# Design review: a nanobody against a clostridial HEPN domain-containing protein

The target was a HEPN domain-containing protein from Clostridia: MDNLEVFKYRKDALFELIKEAFIEATKAHELLFKEPNGKQNEIIAALYLNKAISLMSAARSLYLSNYEILMRQEIENIFHTFNVFESEFLSNISTGHSHQWTDLEFLKFKESVETFIV

The starting nanobody, numbered sequentially rather than by an antibody scheme: QVQLQESGGGLVQPGGSLRLSCAASGDTSRIYRVGWYRQSPGKQRELVATIFIDGTALHVYSVKGRFTISRENAKNAWYLQMNSLKPEDTGVYYCHAEMWGFRESWGQGTQVTVSS

Modelled complex:
Amino acid sequence: MDNLEVFKYRKDALFELIKEAFIEATKAHELLFKEPNGKQNEIIAALYLNKAISLMSAARSLYLSNYEILMRQEIENIFHTFNVFESEFLSNISTGHSHQWTDLEFLKFKESVETFIV
Amino acid sequence: QVQLQESGGGLVQPGGSLRLSCAASGDTSRIYRVGWYRQSPGKQRELVATIFIDGTALHVYSVKGRFTISRENAKNAWYLQMNSLKPEDTGVYYCHAEMWGFRESWGQGTQVTVSS
């Protein structure tokens, strides 16, 4: 496999992990804010978020292990916006305050992923 | 882009059933989820059910056990099976597709009326 093929393979693997994480984060956000009522929805939403966290951790490990060929500011932004969304999600569950901040940070994470992974 | 066409709405008595269909045409390859939304008179459009590309389906609490979202395999069609219909289910039902790259598409809606 030549160097271009190795780059494409590692980039594709990174993007698939990020796409999977985004889908799980979207499920979590949907359950928390688009489903009315229910402590059970909070529990299930947190489980989807945890899956997204695990996938993003795997993505970050792959990214750092291949940093010299994969480093891009757009990818750094994806990791940053996810971390902020995660923090707001967990704060919303623990405090019960308005979900406006979590909605805003989810949108930023969504934008970072969808703008880059076209 | 993607065009969505809903069908299957109508007038039905309480306790009845309807099956809504959403057919997609155009470049559907980047769709990662489809949802059904409804708009009751005087209210905002609200999510009813959504299905992701991996097959995971989520339904809002008020329709769990009564409505089922599904996707026809190998085709660009989605369904909402609506059982045990109640007057409060009355509204315009919209199909919605989300696609990679900040793209989305809405159908024009199909009227569902549940009344005695």
């Amino acid at each position: 496999m030549d160097n271009l093929e190795v780059f494409k393979y590692r980039k594709d693997a990174l993007f698939e992990l990020i796409k999977e994480a985004f889908i799980e984060a979207t499920k979590a956000h949907e359950l928390l804010f688009k489903e009315p009522n229910g402590k059970q929805n909070e529990i299930i939403a947190a489980l989807y978020l945890n899956k997204a966290i695990s996938l993003m951790s795997a993505a970050r490990s792959l990214y750092l292990s291949n940093y010299e060929i994969l480093m891009r500011q757009e990818i750094e932004n994806i990791f940053h916006t996810f971390n902020v969304f995660e923090s707001e999600f967990l704060s919303n569950i623990s405090t019960g305050h308005s979900h406006q901040w979590t909605d805003l940070e989810f949108l930023k994470f969504k934008e970072s992923v969808e703008t880059f992974i076209v | 882009q993607v065009q969505l066409q809903e069908s299957g709405g109508g007038l039905v008595q309480p306790g009845g059933s309807l099956r809504l269909s959403c057919a997609a045409s155009g470049d559907t390859s980047r769709i990662y989820r489809v949802g059904w939304y409804r708009q009751s008179p005087g209210k905002q459009r609200e999510l009813v059910a959504t299905i992701f590309i991996d097959g995971t389906a989520l339904h809002v609490y008020s329709v769990k056990g009564r409505f089922t979202i599904s996707r026809e395999n190998a085709k660009n069609a989605w369904y909402l099976q609506m059982n045990s219909l109640k007057p409060e289910d009355t509204g315009v039902y919209y199909c919605h597709a989300e696609m990679w790259g900040f793209r989305e598409s809405w159908g024009q809606g199909t009227q569902v009326t549940v009344s005695s």

All structures and binding effects described here were predicted by computation, and none was measured.

## CDR2 and CDR3 against the target helices

The first mutant, L58G in CDR2, greatly reduced predicted binding. The leucine had rested against target E30 and L31, and with glycine the binder could not be placed reliably. Lost nonpolar contact and a looser backbone may both have contributed.

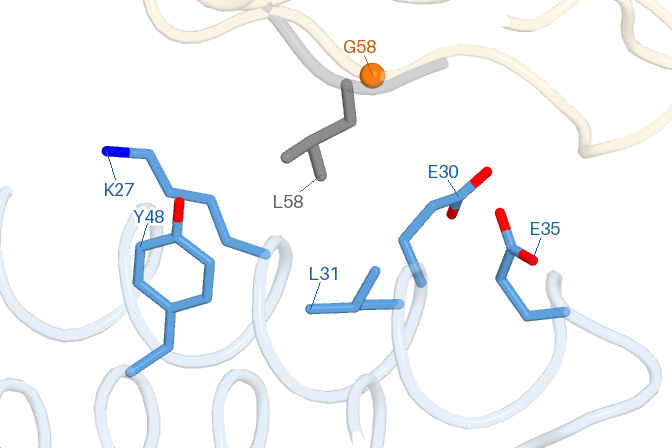
L58G, with the old side chain in gray, the new residue in orange and target residues including E30 and L31 in blue. The close-ups each come from a single predicted structure, whose polar contacts are dashed; the text follows the consensus of the predictions, so the two can differ.

With W100H in CDR3, the modelled interface deteriorated sharply. Tryptophan had covered target K19, F22 and I23, whereas histidine yielded no dependable complex. Its smaller, more polar ring probably could not cover this largely nonpolar patch.

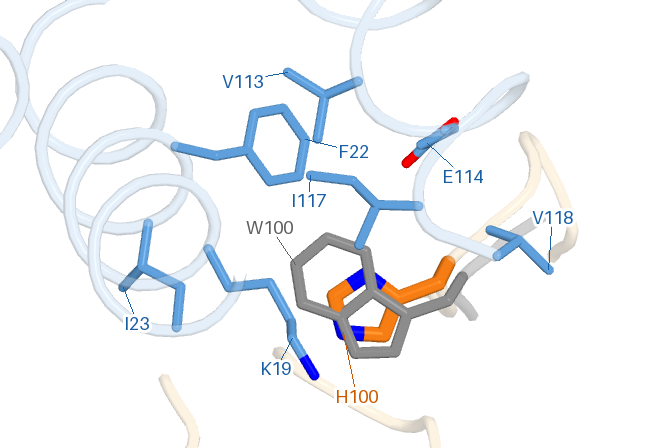
W100H beside target K19, F22 and I23.

F102E, also in CDR3, improved predicted binding and became the incumbent. Phenylalanine had lain against target E111, its backbone hydrogen-bonded to target E114. Glutamate found no lasting partner, and binder R30 lost its hydrogen bond to the backbone of target V118. These contacts did not explain the gain.

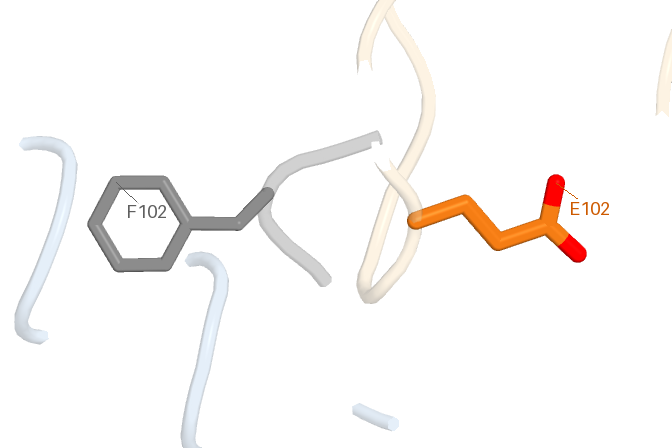
F102E, with the old binder laid onto the new pose and no target residue near enough to draw.

## CDR1 and CDR2 around target F22, K27 and E30

Together, R33K in CDR1 and L58I improved the modelled interface, and both were carried forward. Lysine preserved the salt bridge to target E30, while position 58 shifted its contact from E30 to target K27 and L31. Binder T50 now met E30 and hydrogen-bonded to it. The pair may have made room for that threonine, but neither change could be credited alone.

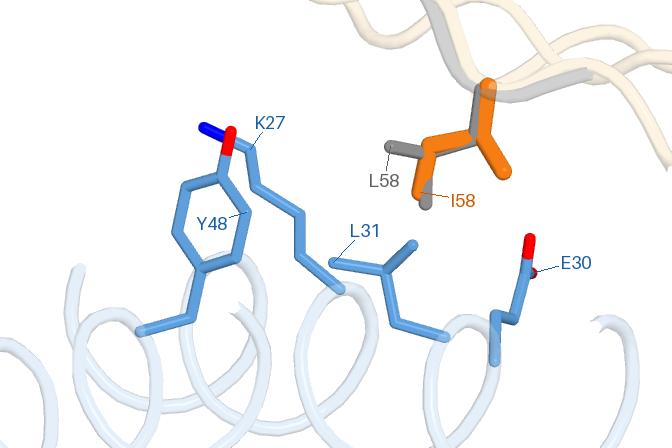
L58I among target K27, E30, L31 and Y48.

Combining Y32F in CDR1 with the reversion I58L left predicted binding essentially unchanged, so the incumbent stayed. Phenylalanine kept the contact with target F22 but lacked tyrosine's hydrogen bond to target E114. Leucine, like isoleucine, touched target K27 and L31. Unless the changes offset each other, neither the hydroxyl nor the branching mattered much.

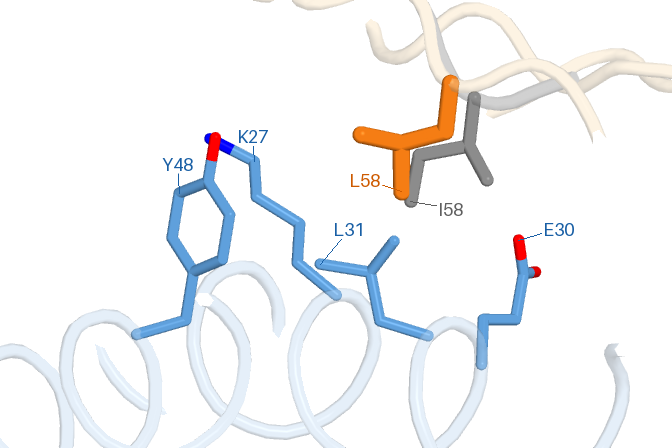
I58L among target K27, E30, L31 and Y48.

T50R in CDR2 caused a large reduction in predicted binding. Arginine replaced threonine's hydrogen bond to target E30 with salt bridges to E30 and E35. Elsewhere, binder Y32 lost its bond to target E114, binder L47 left target K34, and binder E102 approached the like charges of target E111 and E114. Accommodating the long side chain may have displaced the binder at a cost the salt bridges could not repay.

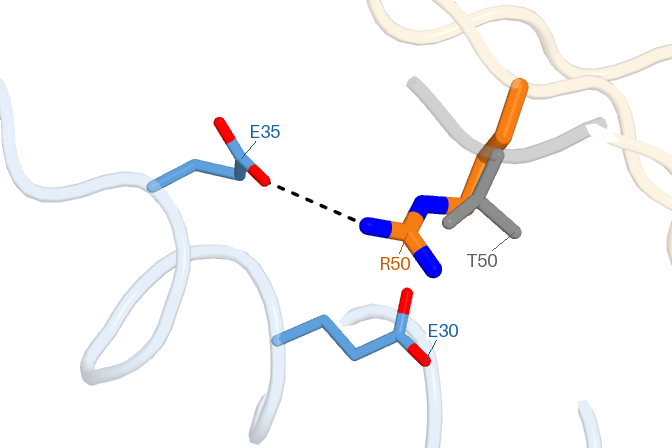
T50R beside target E30 and E35.

## The edges near target V118 and K27

Predicted binding was about the same after R30K in CDR1, which was not kept. Arginine had only grazed target V118 in the incumbent, and lysine made no persistent contact, so there was apparently little to lose.

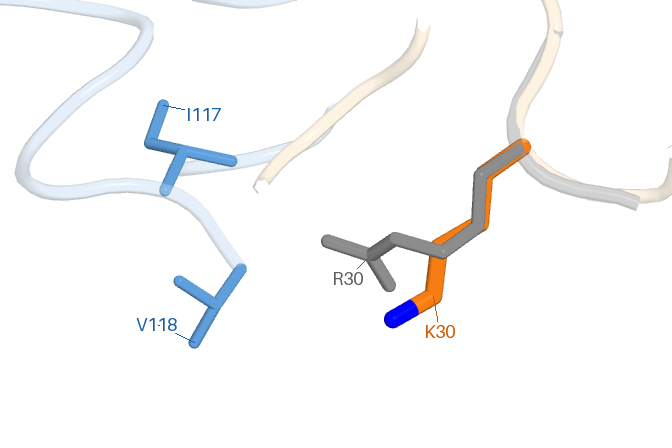
R30K near target I117 and V118.

T56Q in CDR2 made no appreciable difference to predicted binding and was left behind. Glutamine, like threonine, lay against target K27 and hydrogen-bonded to it, suggesting that either polar side chain could serve. Binder K33 also came near the like charge of target K34.

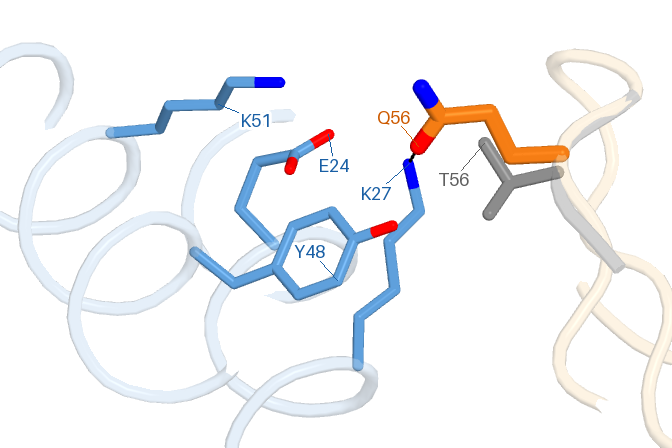
T56Q with target E24, K27, Y48 and K51.

## CDR1 and CDR3 around target E30, F22 and E114

The mutant pairing K33R with G101R in CDR3 showed reduced predicted binding. Arginine at 33 kept the salt bridge to target E30 and leaned on T26 and E30, but it neared the positive target K110, and binder T50 lost its hydrogen bond to E30. Position 101 only skimmed the target before and after. The T50 bond had arrived with K33 and now left with it, hinting that lysine suited this site, although G101R could also have been responsible for the decline.

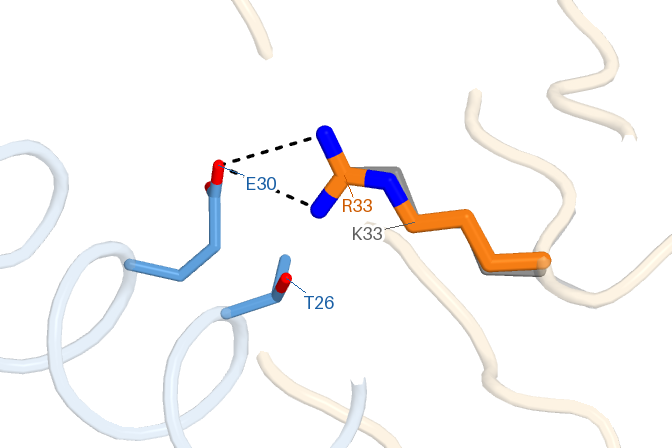
K33R beside target T26 and E30.

When Y32E was combined with G101Y, the modelled interface deteriorated severely. Y32 had engaged target F22 and E114, while G101 had brushed target E114, I117 and V118. The mutant had no credible bound arrangement. An acid near E114 or a bulky ring in place of glycine could each have been to blame.

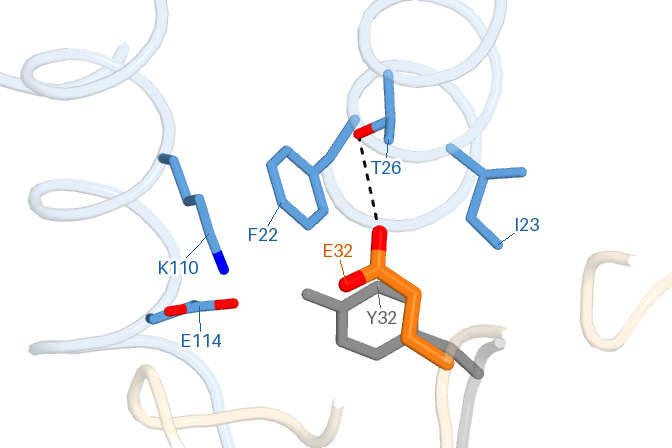
Y32E near target F22, K110 and E114.

Y32K alone strongly reduced predicted binding. Lysine touched target F22 and I23 and replaced the hydrogen bond to target E114 with a salt bridge, while binder E102 gained contact with E114. However, the new charge sat close to target K110, and a flexible chain was probably a poor substitute for a flat ring.

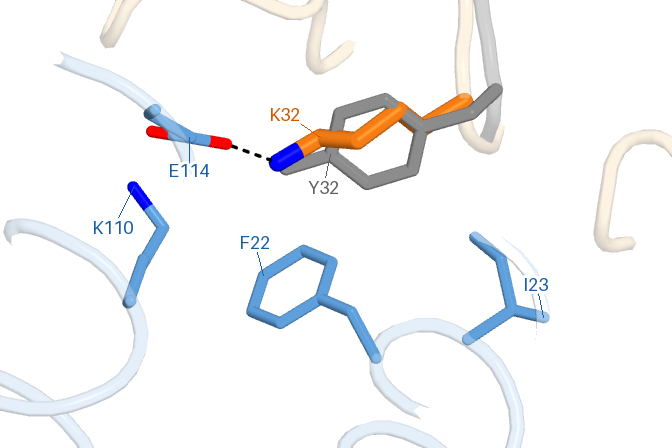
Y32K among target F22, I23, K110 and E114.

Predicted binding fell steeply with Y32L. Leucine reached target I23 instead of F22 and could not hydrogen-bond to E114, while binder W100 lost its own contact with I23. Nonpolar character alone therefore seemed insufficient at this position.

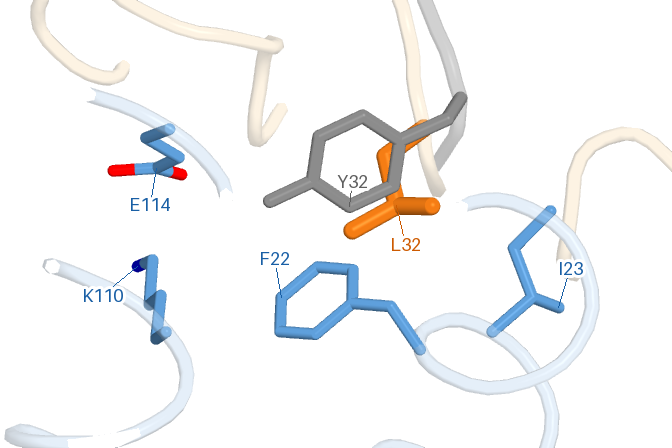
Y32L among target F22, I23, K110 and E114.

Y32N greatly reduced predicted binding, and the incumbent kept its tyrosine. Where the ring had spanned target F22 and E114, the short amide gave no trustworthy placement of the binder. Among the mutants at 32, only the one carrying phenylalanine had been tolerated, which pointed to a need for an aromatic ring.

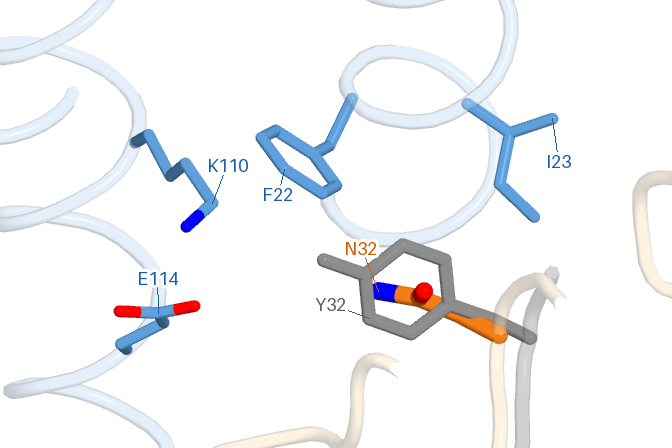
Y32N near target F22, I23, K110 and E114.

## The target's C-terminal helix and tail

E102L improved the modelled interface and joined the incumbent. Glutamate had lacked a stable contact, but leucine settled against target K110, E111, E114 and T115, with a backbone hydrogen bond to E114. The backbone of binder G101 also bonded to E114, and binder Y32 gained a bond to K110. Meanwhile target K34 lost contact with binder L47 and lay near binder K33. Leucine plausibly fitted the carbon portions of these polar side chains and let CDR3 approach without charge repulsion.

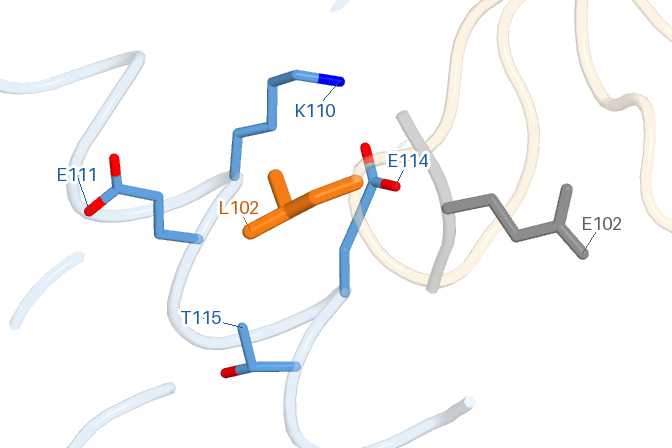
E102L with target K110, E111, E114 and T115, the old binder laid onto the new pose.

R30F left predicted binding much as it was and was not adopted. In the new incumbent, arginine again touched target V118 and hydrogen-bonded to its backbone, whereas phenylalanine held no consistent contact. That link to the tail thus appeared dispensable.

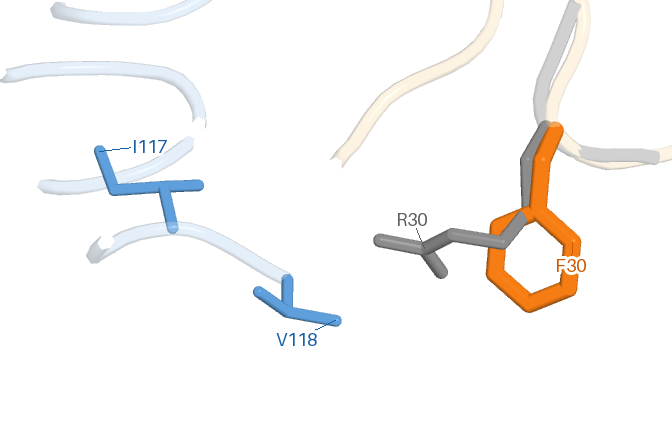
R30F near target I117 and V118.

With L102H, predicted binding was reduced. Histidine hydrogen-bonded to target E114 but gave up leucine's broad contact along the helix. The backbone bonds from binder 101 and 102 to E114 disappeared, as did the bond from binder Y32 to target K110, although binder L47 regained target K34. A close aliphatic fit seemed to be worth more than the new polar contact.

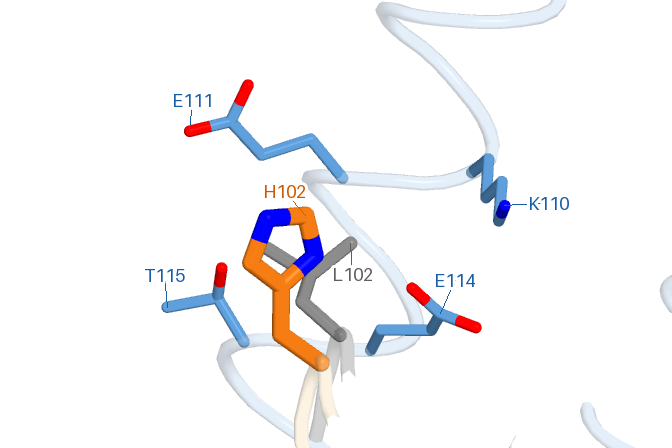
L102H against target K110, E111, E114 and T115.

## The helix face from target K19 to E30

T50R together with W100E made the modelled interface deteriorate drastically. Threonine had bonded to target E30, and tryptophan had covered target K19, F22, I23 and E114, but no reliable complex emerged for the mutant. The effects could not be separated, though T50R and a different replacement of W100 had each been very costly alone.

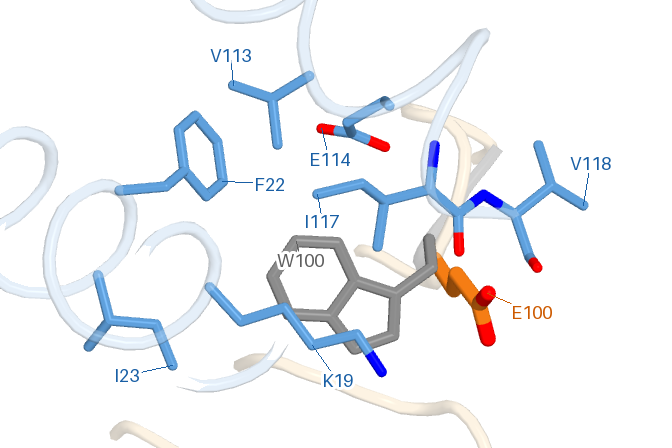
W100E, laid onto the earlier design's pose, near target K19, F22, I23 and E114.

The CDR2 pair D54L and H59N sharply reduced predicted binding. Aspartate had formed a salt bridge with target K27 despite the nearby negative charge of target E24, and leucine found no lasting contact. Position 59 was only marginally in touch with target E35 either way, while binder Y32 lost its bond to target K110. The missing salt bridge was the likelier cause, but no mutant isolated it.

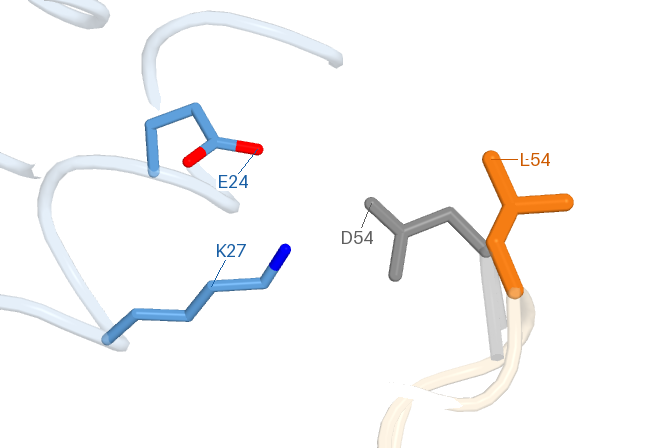
D54L beside target E24 and K27.

## The whole interface

The best design carried R33K, L58I and F102L, and its predicted binding was greatly improved over the start.

Its sequence: QVQLQESGGGLVQPGGSLRLSCAASGDTSRIYKVGWYRQSPGKQRELVATIFIDGTAIHVYSVKGRFTISRENAKNAWYLQMNSLKPEDTGVYYCHAEMWGLRESWGQGTQVTVSS

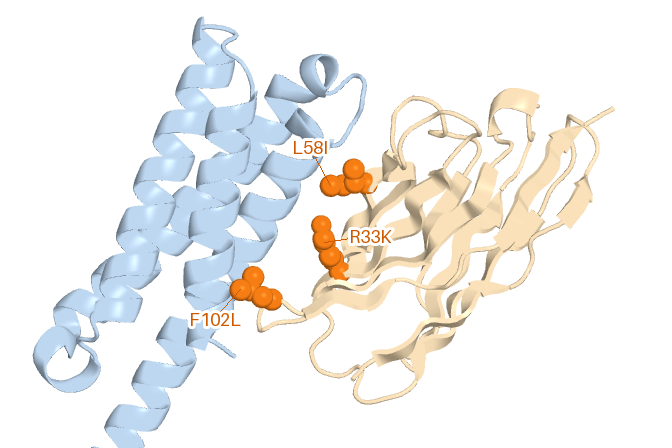
The final complex, with the target pale blue, the binder pale orange and side chains that differ from the start as orange spheres.

The predictions favored a binder with an aromatic ring at 32 and tryptophan at 100 over the patch around target F22, and leucine at 102 along the target helix from K110 to T115. Around target E30 and K27, they favored the binder's K33, T50 and D54, with isoleucine or leucine at 58, although the evidence for K33 and D54 came only from paired changes. Binder positions 30 and 56 tolerated the changes tried.

The predictions argued against nonaromatic residues at binder position 32, smaller polar residues at 100, glycine at 58, arginine at 50, and glutamate or histidine in place of leucine at 102. Bulky residues at 101 remained suspect but were never tested alone. Added salt bridges did not make up for a disturbed fit elsewhere in the modelled interface.